The target is a STAS/SEC14 domain-containing protein from Hymenobacter.

Target sequence: MQYDQVLSVLRLEWINGPDMSGLHTSSQQLLGLIRMLQVRHLLIDMNTVPDLSLADQVWLGDHWMPELVTLTLERLVLVIDSFRVHNQLAIDALHDLVQPGIRFDAQYFTDSEAALHWLTDGSRRLPALAAEWDARHRLAR

Starting minibinder: PIKLTPRQERILRYVAKVMKYFRHDPELIRKLLRQFREVVEEYFSDLSEEEKEMLYEFIEAVAQ

Computed backbone of the complex, before any changes:
């Protein structure tokens, strides 16, 4: 997880295990972080997320997304491998469901560098953010 | 004809959309239909068993 206060960017990667048993708890914790830090720009890297169950999708749309849309977000991006079509189509369907209440821009990308560029309007801080992120992921590997 | 709350109608519309998206994958559809039973028990618990069966039949038809 990476947070930049100047850009109001929270970047996270969902890399936990083969099931989603902690999804509700983790999703609620994320709402708390966004609220506490007044996050405006959110990047979620979902490349390692297993297929969401239908019940999880419904829960996200019914409980989590309604709270998310009340927060400070201005832009949200999901980084999704283009070859994970099931998750991409499920996310598109979920996004369409809550669209009338959304006050932030939401987009998906296959490349996290492009996603950050979109989130920050090409900020001069991007090289520093990328270096910090790469350093953290090299150590966590 | 089942009387649903606006919340229940939104959930059912979403499920129908997901089934339509993935109807080309029969194995995935079977998995999603099993998962739909959990959704019915949690979000449509006010319905009778007969009414729940009508929901299952509707979604199964959408998934074909």

Every structure and binding outcome here is a computer prediction, and none has been measured.

## Round 1: Y14F and V15S

The binder's Y14 hydrogen-bonds to target Q57 and lies against V58, A93 and L94, while its helix 1 neighbor V15 touches target L54. True or false: Y14F with V15S would boost affinity.

False; predicted affinity goes down, and the starting design remains the running best. F14 adds target L97 but has no hydroxyl to bond with Q57, and the small, polar S15 only grazes the target. Either loss could be responsible.

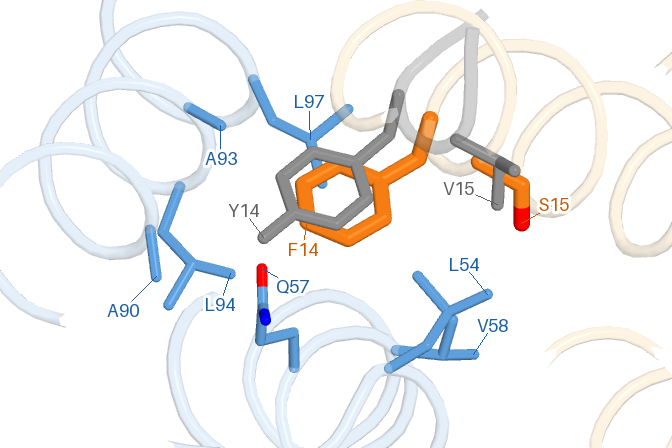
Y14F and V15S near target L54, Q57, V58 and L97, with old side chains gray, new ones orange and target residues blue. Here and below, any dashes link polar atoms that lie close in one sampled model; some don't hold up in repeat predictions, and the text doesn't count them.

## Round 2: R7H and F22H

At opposite ends of helix 1, R7 forms a salt bridge with target D62, and F22 rests on target H86 and L89. Is R7H with F22H something I'd regret ordering?

Not really; predicted binding is about the same, though the pair is not kept. H7 hydrogen-bonds to target D62, perhaps standing in for the salt bridge, and H22 retains target L89.

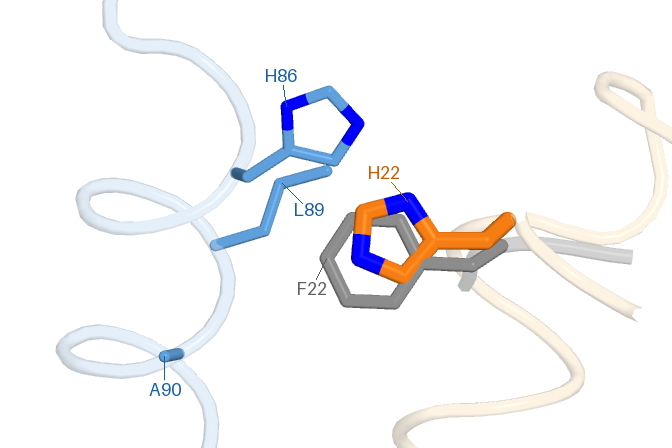
F22H beside target H86, L89 and A90.

## Round 3: Y14H and V18I

The binder's Y14 bonds to target Q57, while V18, a turn along, only brushes target L54, Q57 and A93. Would Y14H with V18I make a stronger or weaker binder?

Stronger, by prediction, and this becomes the running best. H14 keeps the Q57 bond and adds target L97, while I18 reaches target L54. Isoleucine's extra carbon may fill a gap, but neither mutation is tested alone.

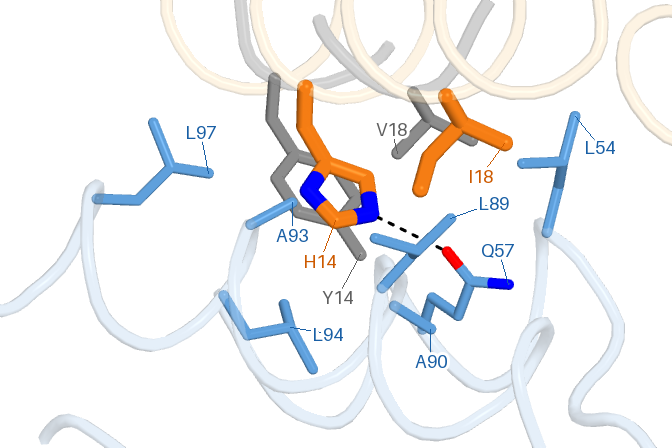
Y14H and V18I near target L54, Q57, A93 and L97.

## Round 4: R7Q and F22Y

The binder's R7 still pairs with target D62, and F22 lies on target H86 and L89. Which way does R7Q with F22Y shift affinity?

Downward; predicted affinity drops, and the pair is set aside. Y22 gains a hydrogen bond to target H86, while Q7 trades the salt bridge for a hydrogen bond. Losing the charge may outweigh the gain, although R7H is tolerated in round 2.

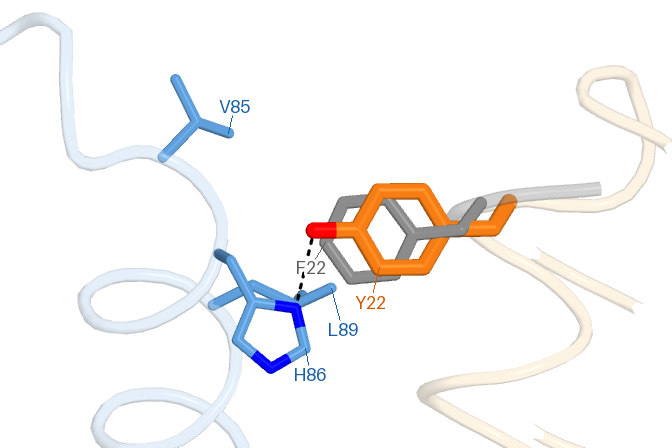
F22Y beside target V85, H86 and L89.

## Round 5: R7H and Q35V

On binder helix 2, Q35 touches target S53 and L54 and hydrogen-bonds to the L54 backbone. R7 bridges to target D62. True or false: R7H with Q35V would raise affinity.

False; predicted affinity falls sharply, and neither mutation stays. No reliable bound structure emerges. Since R7H is tolerated earlier, suspicion falls on valine, whose side chain cannot make that backbone bond.

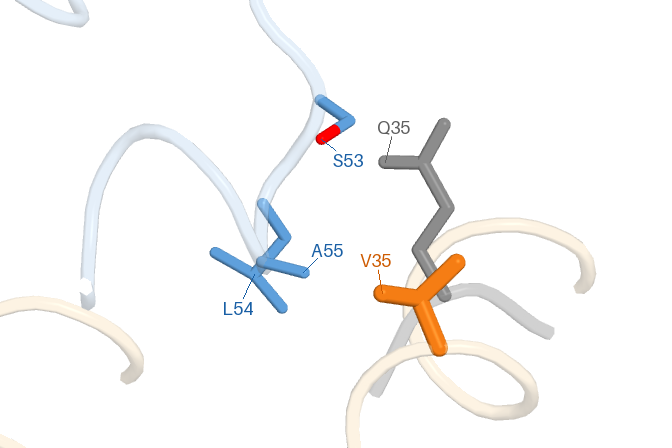
Q35V beside target S53, L54 and A55.

## Round 6: Y21A and S45P

The binder's Y21 leans on target L89, while S45 sits in a loop with no lasting target contact. Would I regret ordering Y21A with S45P?

Not really; predicted binding is essentially unchanged, and the running best stands. A21 hardly reaches L89, and P45 stays off the interface. The ring at 21 seems to contribute little in this design.

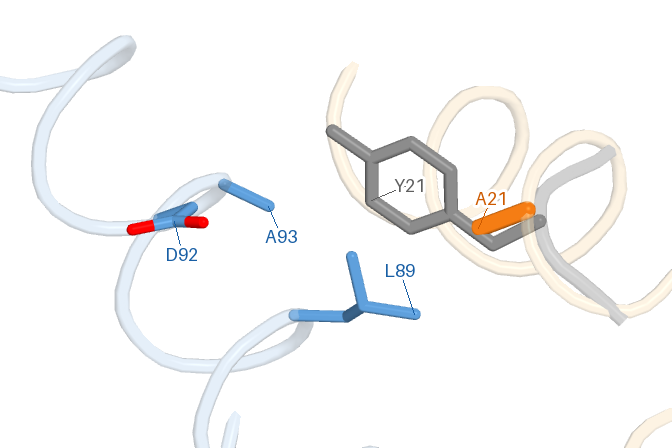
Y21A beside target L89, D92 and A93.

## Round 7: Q35N and E38W

The binder's Q35 holds the backbone of target L54, and E38 skims target A55. With Q35N and E38W, would you call the binder stronger or weaker?

Weaker in the prediction, so both are dropped. N35 bonds to the backbones of target L54 and A55 but loses S53, and W38 finds no steady partner. The shorter amide may fit less well, or the unburied tryptophan may be a liability.

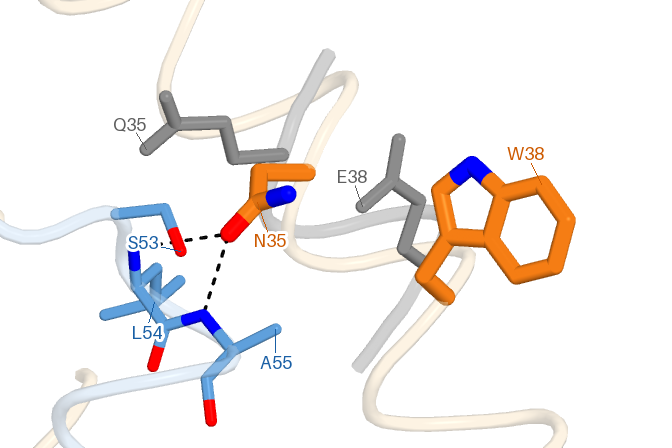
Q35N and E38W near target S53, L54 and A55.

## Round 8: Q35M and Y43R

Along helix 2, Q35 bonds to target L54, and Y43 covers target V58. Predict the direction in which Q35M with Y43R moves affinity.

Steeply downward, as computed, and the pair is discarded. The binder cannot be placed with confidence. Plausibly, methionine forfeits the backbone bond, while charged arginine is a poor cover for a hydrophobic valine.

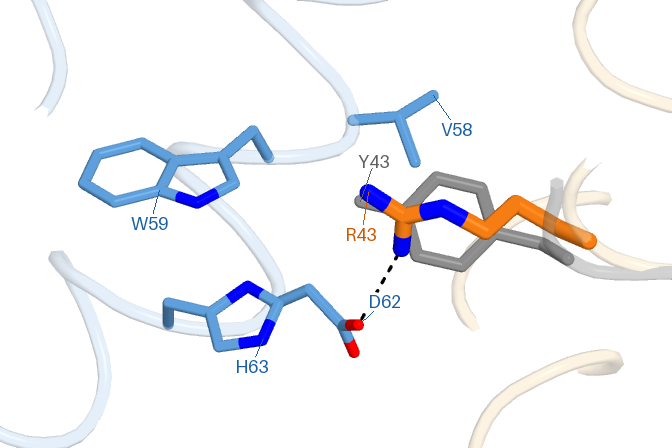
Y43R near target V58, W59, D62 and H63.

## Round 9: F22Y and F36N

The binder's F22 sits against target H86 and L89, while F36 on helix 2 scarcely meets target L54. True or false: F22Y with F36N would boost affinity.

True; predicted affinity rises greatly, and both join H14 and I18 in the running best. Y22 hydrogen-bonds to target Q57 and to both the side chain and backbone of H86, with its ring against L89 and A90. Binder H14 gives up Q57, while R10 gains a salt bridge to target D62.

N36 itself hardly touches the target. Because F22Y makes less extensive bonds in round 4, N36 may let the binder settle where the tyrosine is more useful. The credit belongs to the pair.

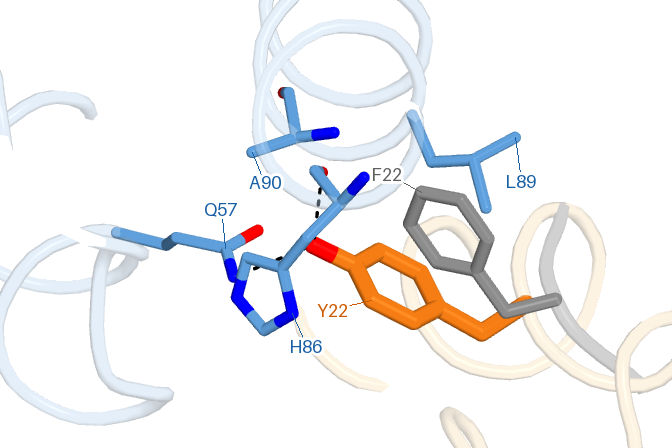
F22Y near target Q57, H86, L89 and A90, with the old binder laid onto the new pose.

## Round 10: R7A and Y22R

The binder's R7 pairs with target D62, and Y22 bonds to target Q57 and H86. Is R7A with Y22R an order I'd regret?

Probably; predicted binding gets far worse, and neither is kept. There is no trustworthy pose to inspect, but alanine cannot form a salt bridge, and flexible arginine is unlikely to reproduce the fit of the tyrosine ring.

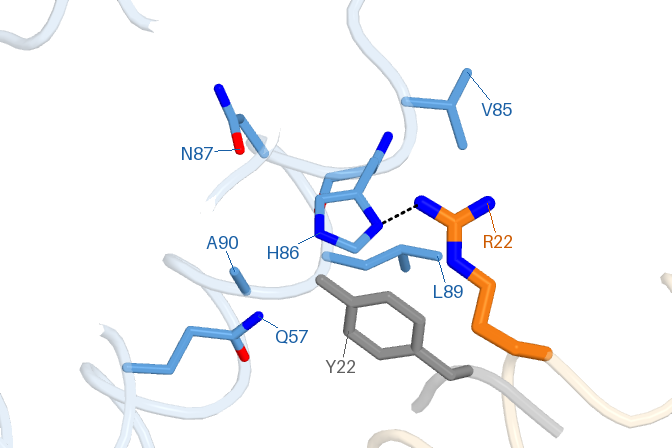
Y22R near target Q57, H86, L89 and A90.

## Round 11: K20R and L28M

On helix 1, K20 has no regular target partner, while L28 on helix 2 touches target H86. Do K20R and L28M give a stronger or weaker binder?

Much weaker, by prediction, so the running best holds. Neither new residue engages the target. Binder R10 and I11 lose target D62, and H14 returns to target Q57, suggesting that the arrangement from round 9 partly comes undone.

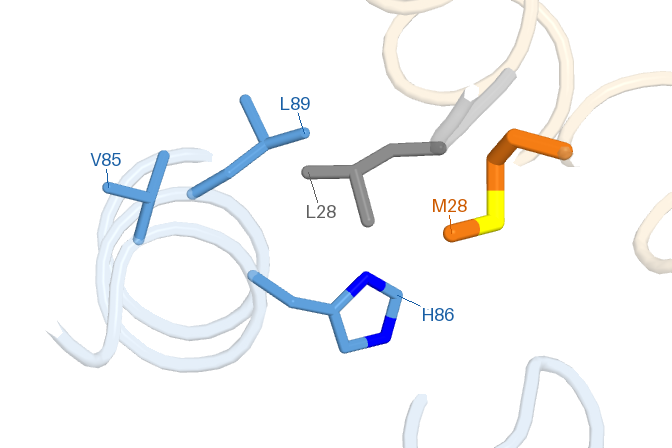
L28M near target V85, H86 and L89.

## Round 12: M19F and L28M

M19 on helix 1 rests against target L54, and L28 against target H86. Which way does affinity go with M19F and L28M?

Downward in the prediction, and the pair is left behind. F19 only grazes L54, M28 leaves H86, and binder R10 and I11 again lose target D62. That shared shift points to L28M, but the contacts don't explain why this drop is smaller than in round 11.

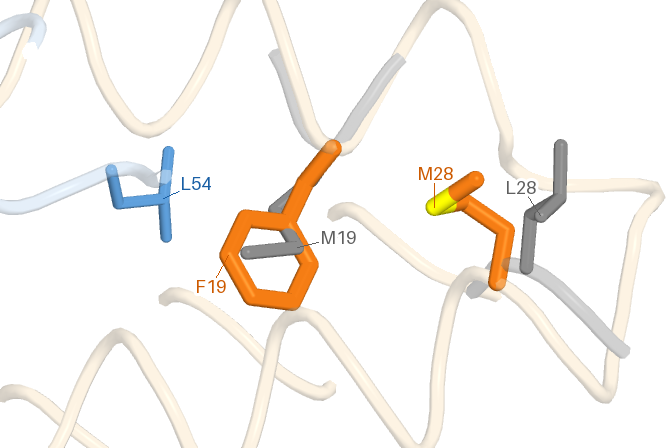
L28M and M19F with target L54, the old binder laid onto the new pose.

## Round 13: M19F and Y21P

The binder's M19 touches target L54, and Y21 now lies along target D92, A93 and D96, hydrogen-bonding to the last. True or false: M19F with Y21P would improve affinity.

False; computed affinity plunges, and both are rejected. F19 keeps L54, but P21 touches only target L89, and neighboring Y22 loses its hydrogen bonds to the target. Proline probably distorts the end of the helix that positions Y22.

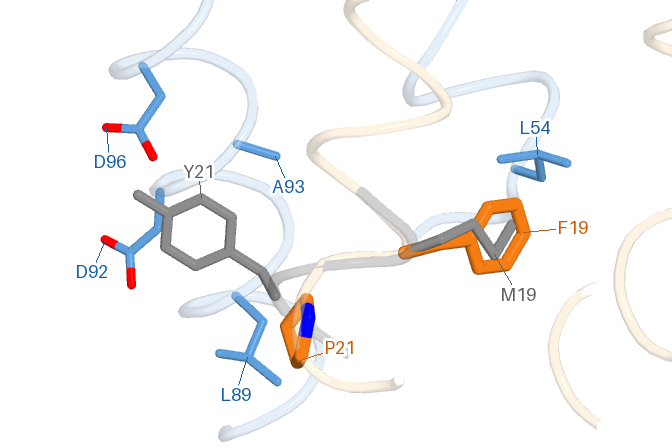
Y21P and M19F near target L54, L89, D92, A93 and D96.

## Round 14: M19F and H24G

The binder's M19 contacts target L54, while loop residue H24 has no steady target contact. Would I be sorry to order M19F with H24G?

Probably; modelled binding worsens, and the running best is unchanged. Neither new residue holds the target, and binder Y22 slips off target A90. A rigid ring may be unable to reach L54 as methionine does, though glycine could also loosen the loop.

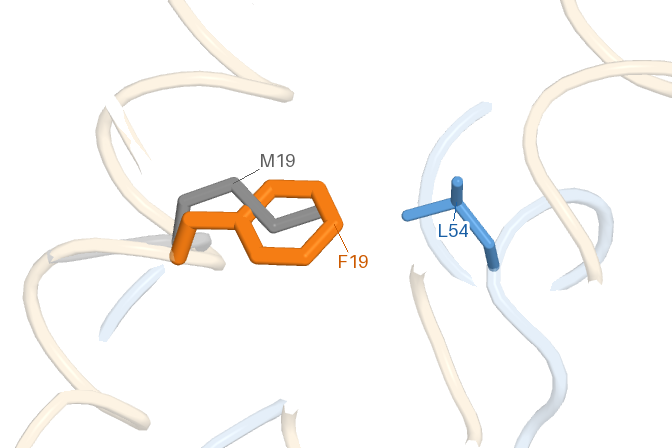
M19F with target L54.

## Round 15: M19F and N36F

Binder M19 sits on target L54, which N36 only brushes. Is the binder stronger or weaker with M19F and N36F, which restores the original residue at 36?

Far weaker, as predicted, so neither stays. F19 touches L54 and F36 skims it, but binder R10 and I11 lose target D62. The drop exceeds that of round 14, which supports an indirect role for N36.

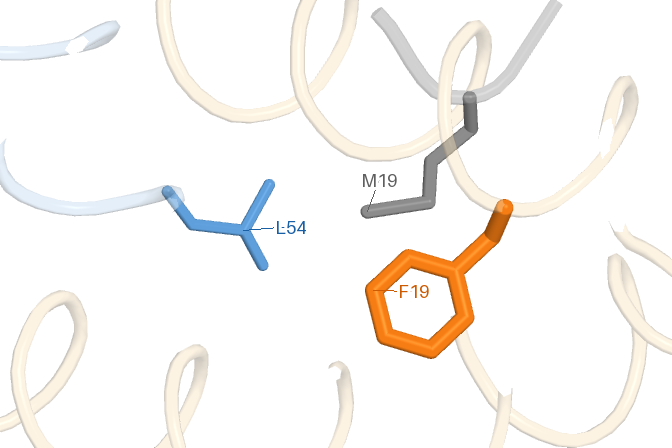
M19F shown with target L54.

## Round 16: M19F and S45P

The binder's M19 meets target L54, and S45 lies off the interface. In which direction does M19F with S45P shift affinity?

Downward; expected affinity drops, and the pair is not carried forward. F19 loses L54, P45 makes no lasting contact, and binder Y22 loses target A90. As S45P is tolerated in round 6, M19F is the likelier cause.

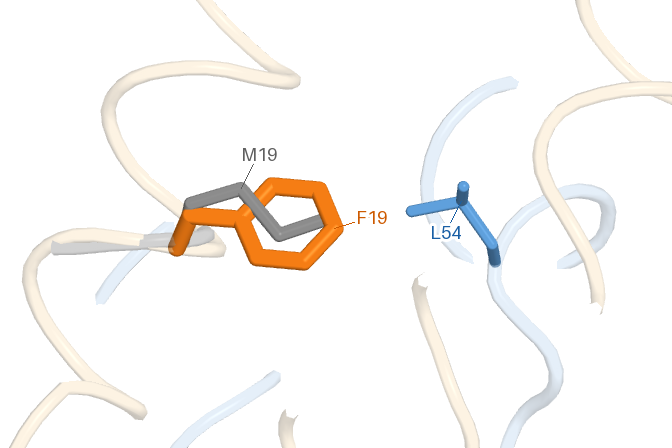
M19F and the target's L54.

## Round 17: I18F and M19Y

The binder's I18 nestles among target L54, Q57 and A93, with M19 also on L54. True or false: I18F with M19Y would increase affinity.

False; predicted affinity is far lower, and the running best stays. F18 spreads to target H86, L89 and A90, but Y19 hardly reaches L54, and binder R10 and I11 lose target D62. The bulky rings may push helix 1 out of position.

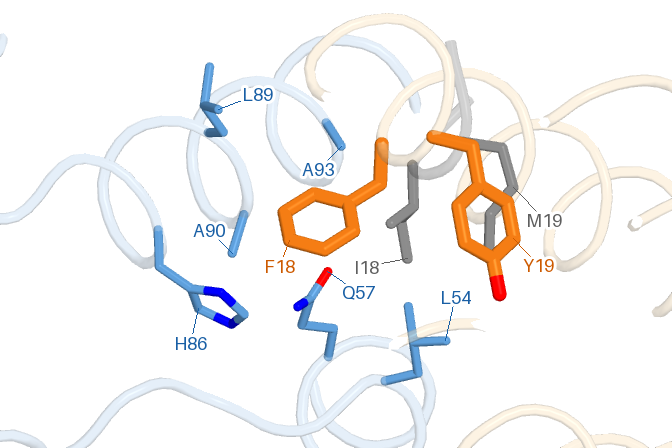
I18F and M19Y near target L54, Q57, H86, L89, A90 and A93.

## Round 18: L28M and Q35E

The binder's L28 touches target H86, and Q35 contacts target S53 and bonds to the L54 backbone. Is L28M with Q35E something I'd regret ordering?

Probably; predicted binding is much worse, and both are dropped. E35 keeps the glutamine's contacts, but M28 leaves H86, and binder R10 loses its salt bridge, as in the other L28M rounds. A new negative charge near target D51 may add to the cost.

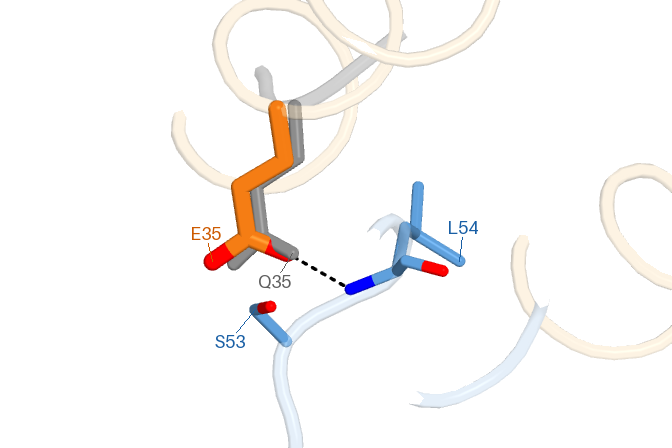
Q35E beside target S53 and L54.

## What the predictions favor

The best design overall comes from round 9. It carries Y14H, V18I, F22Y and F36N, and is predicted to bind far better than the start.

Final sequence: PIKLTPRQERILRHVAKIMKYYRHDPELIRKLLRQNREVVEEYFSDLSEEEKEMLYEFIEAVAQ

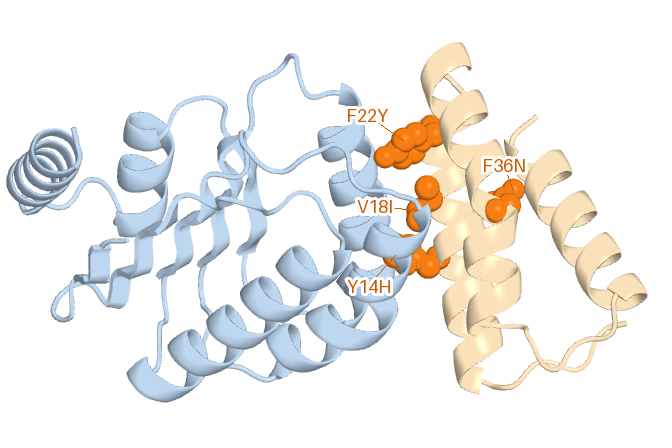
The final complex, with the target pale blue, the binder pale orange and side chains that differ from the start as orange spheres.

The predictions favor aliphatic side chains around target L54 and V58, supplied by binder I11, I18, M19, L32 and V39, with Y43 also covering V58. They favor precise hydrogen bonds nearby, from a glutamine at binder position 35 to the target's L54 backbone and from a tyrosine at 22 to target Q57 and H86. That tyrosine does best in a design with asparagine at 36 and leucine at 28.

The target's acidic residues are met by positive charges, with binder R7 and R10 at D62, K17 at D96 and K31 at D51. Binder H14 touches target L97, and Y21 bonds to target D96.

Because the mutations come in pairs, the warnings are inferences. The predictions disfavor aromatic rings at binder positions 18 and 19, proline at 21, arginine at 22 or 43, methionine at 28, and every replacement tried for Q35.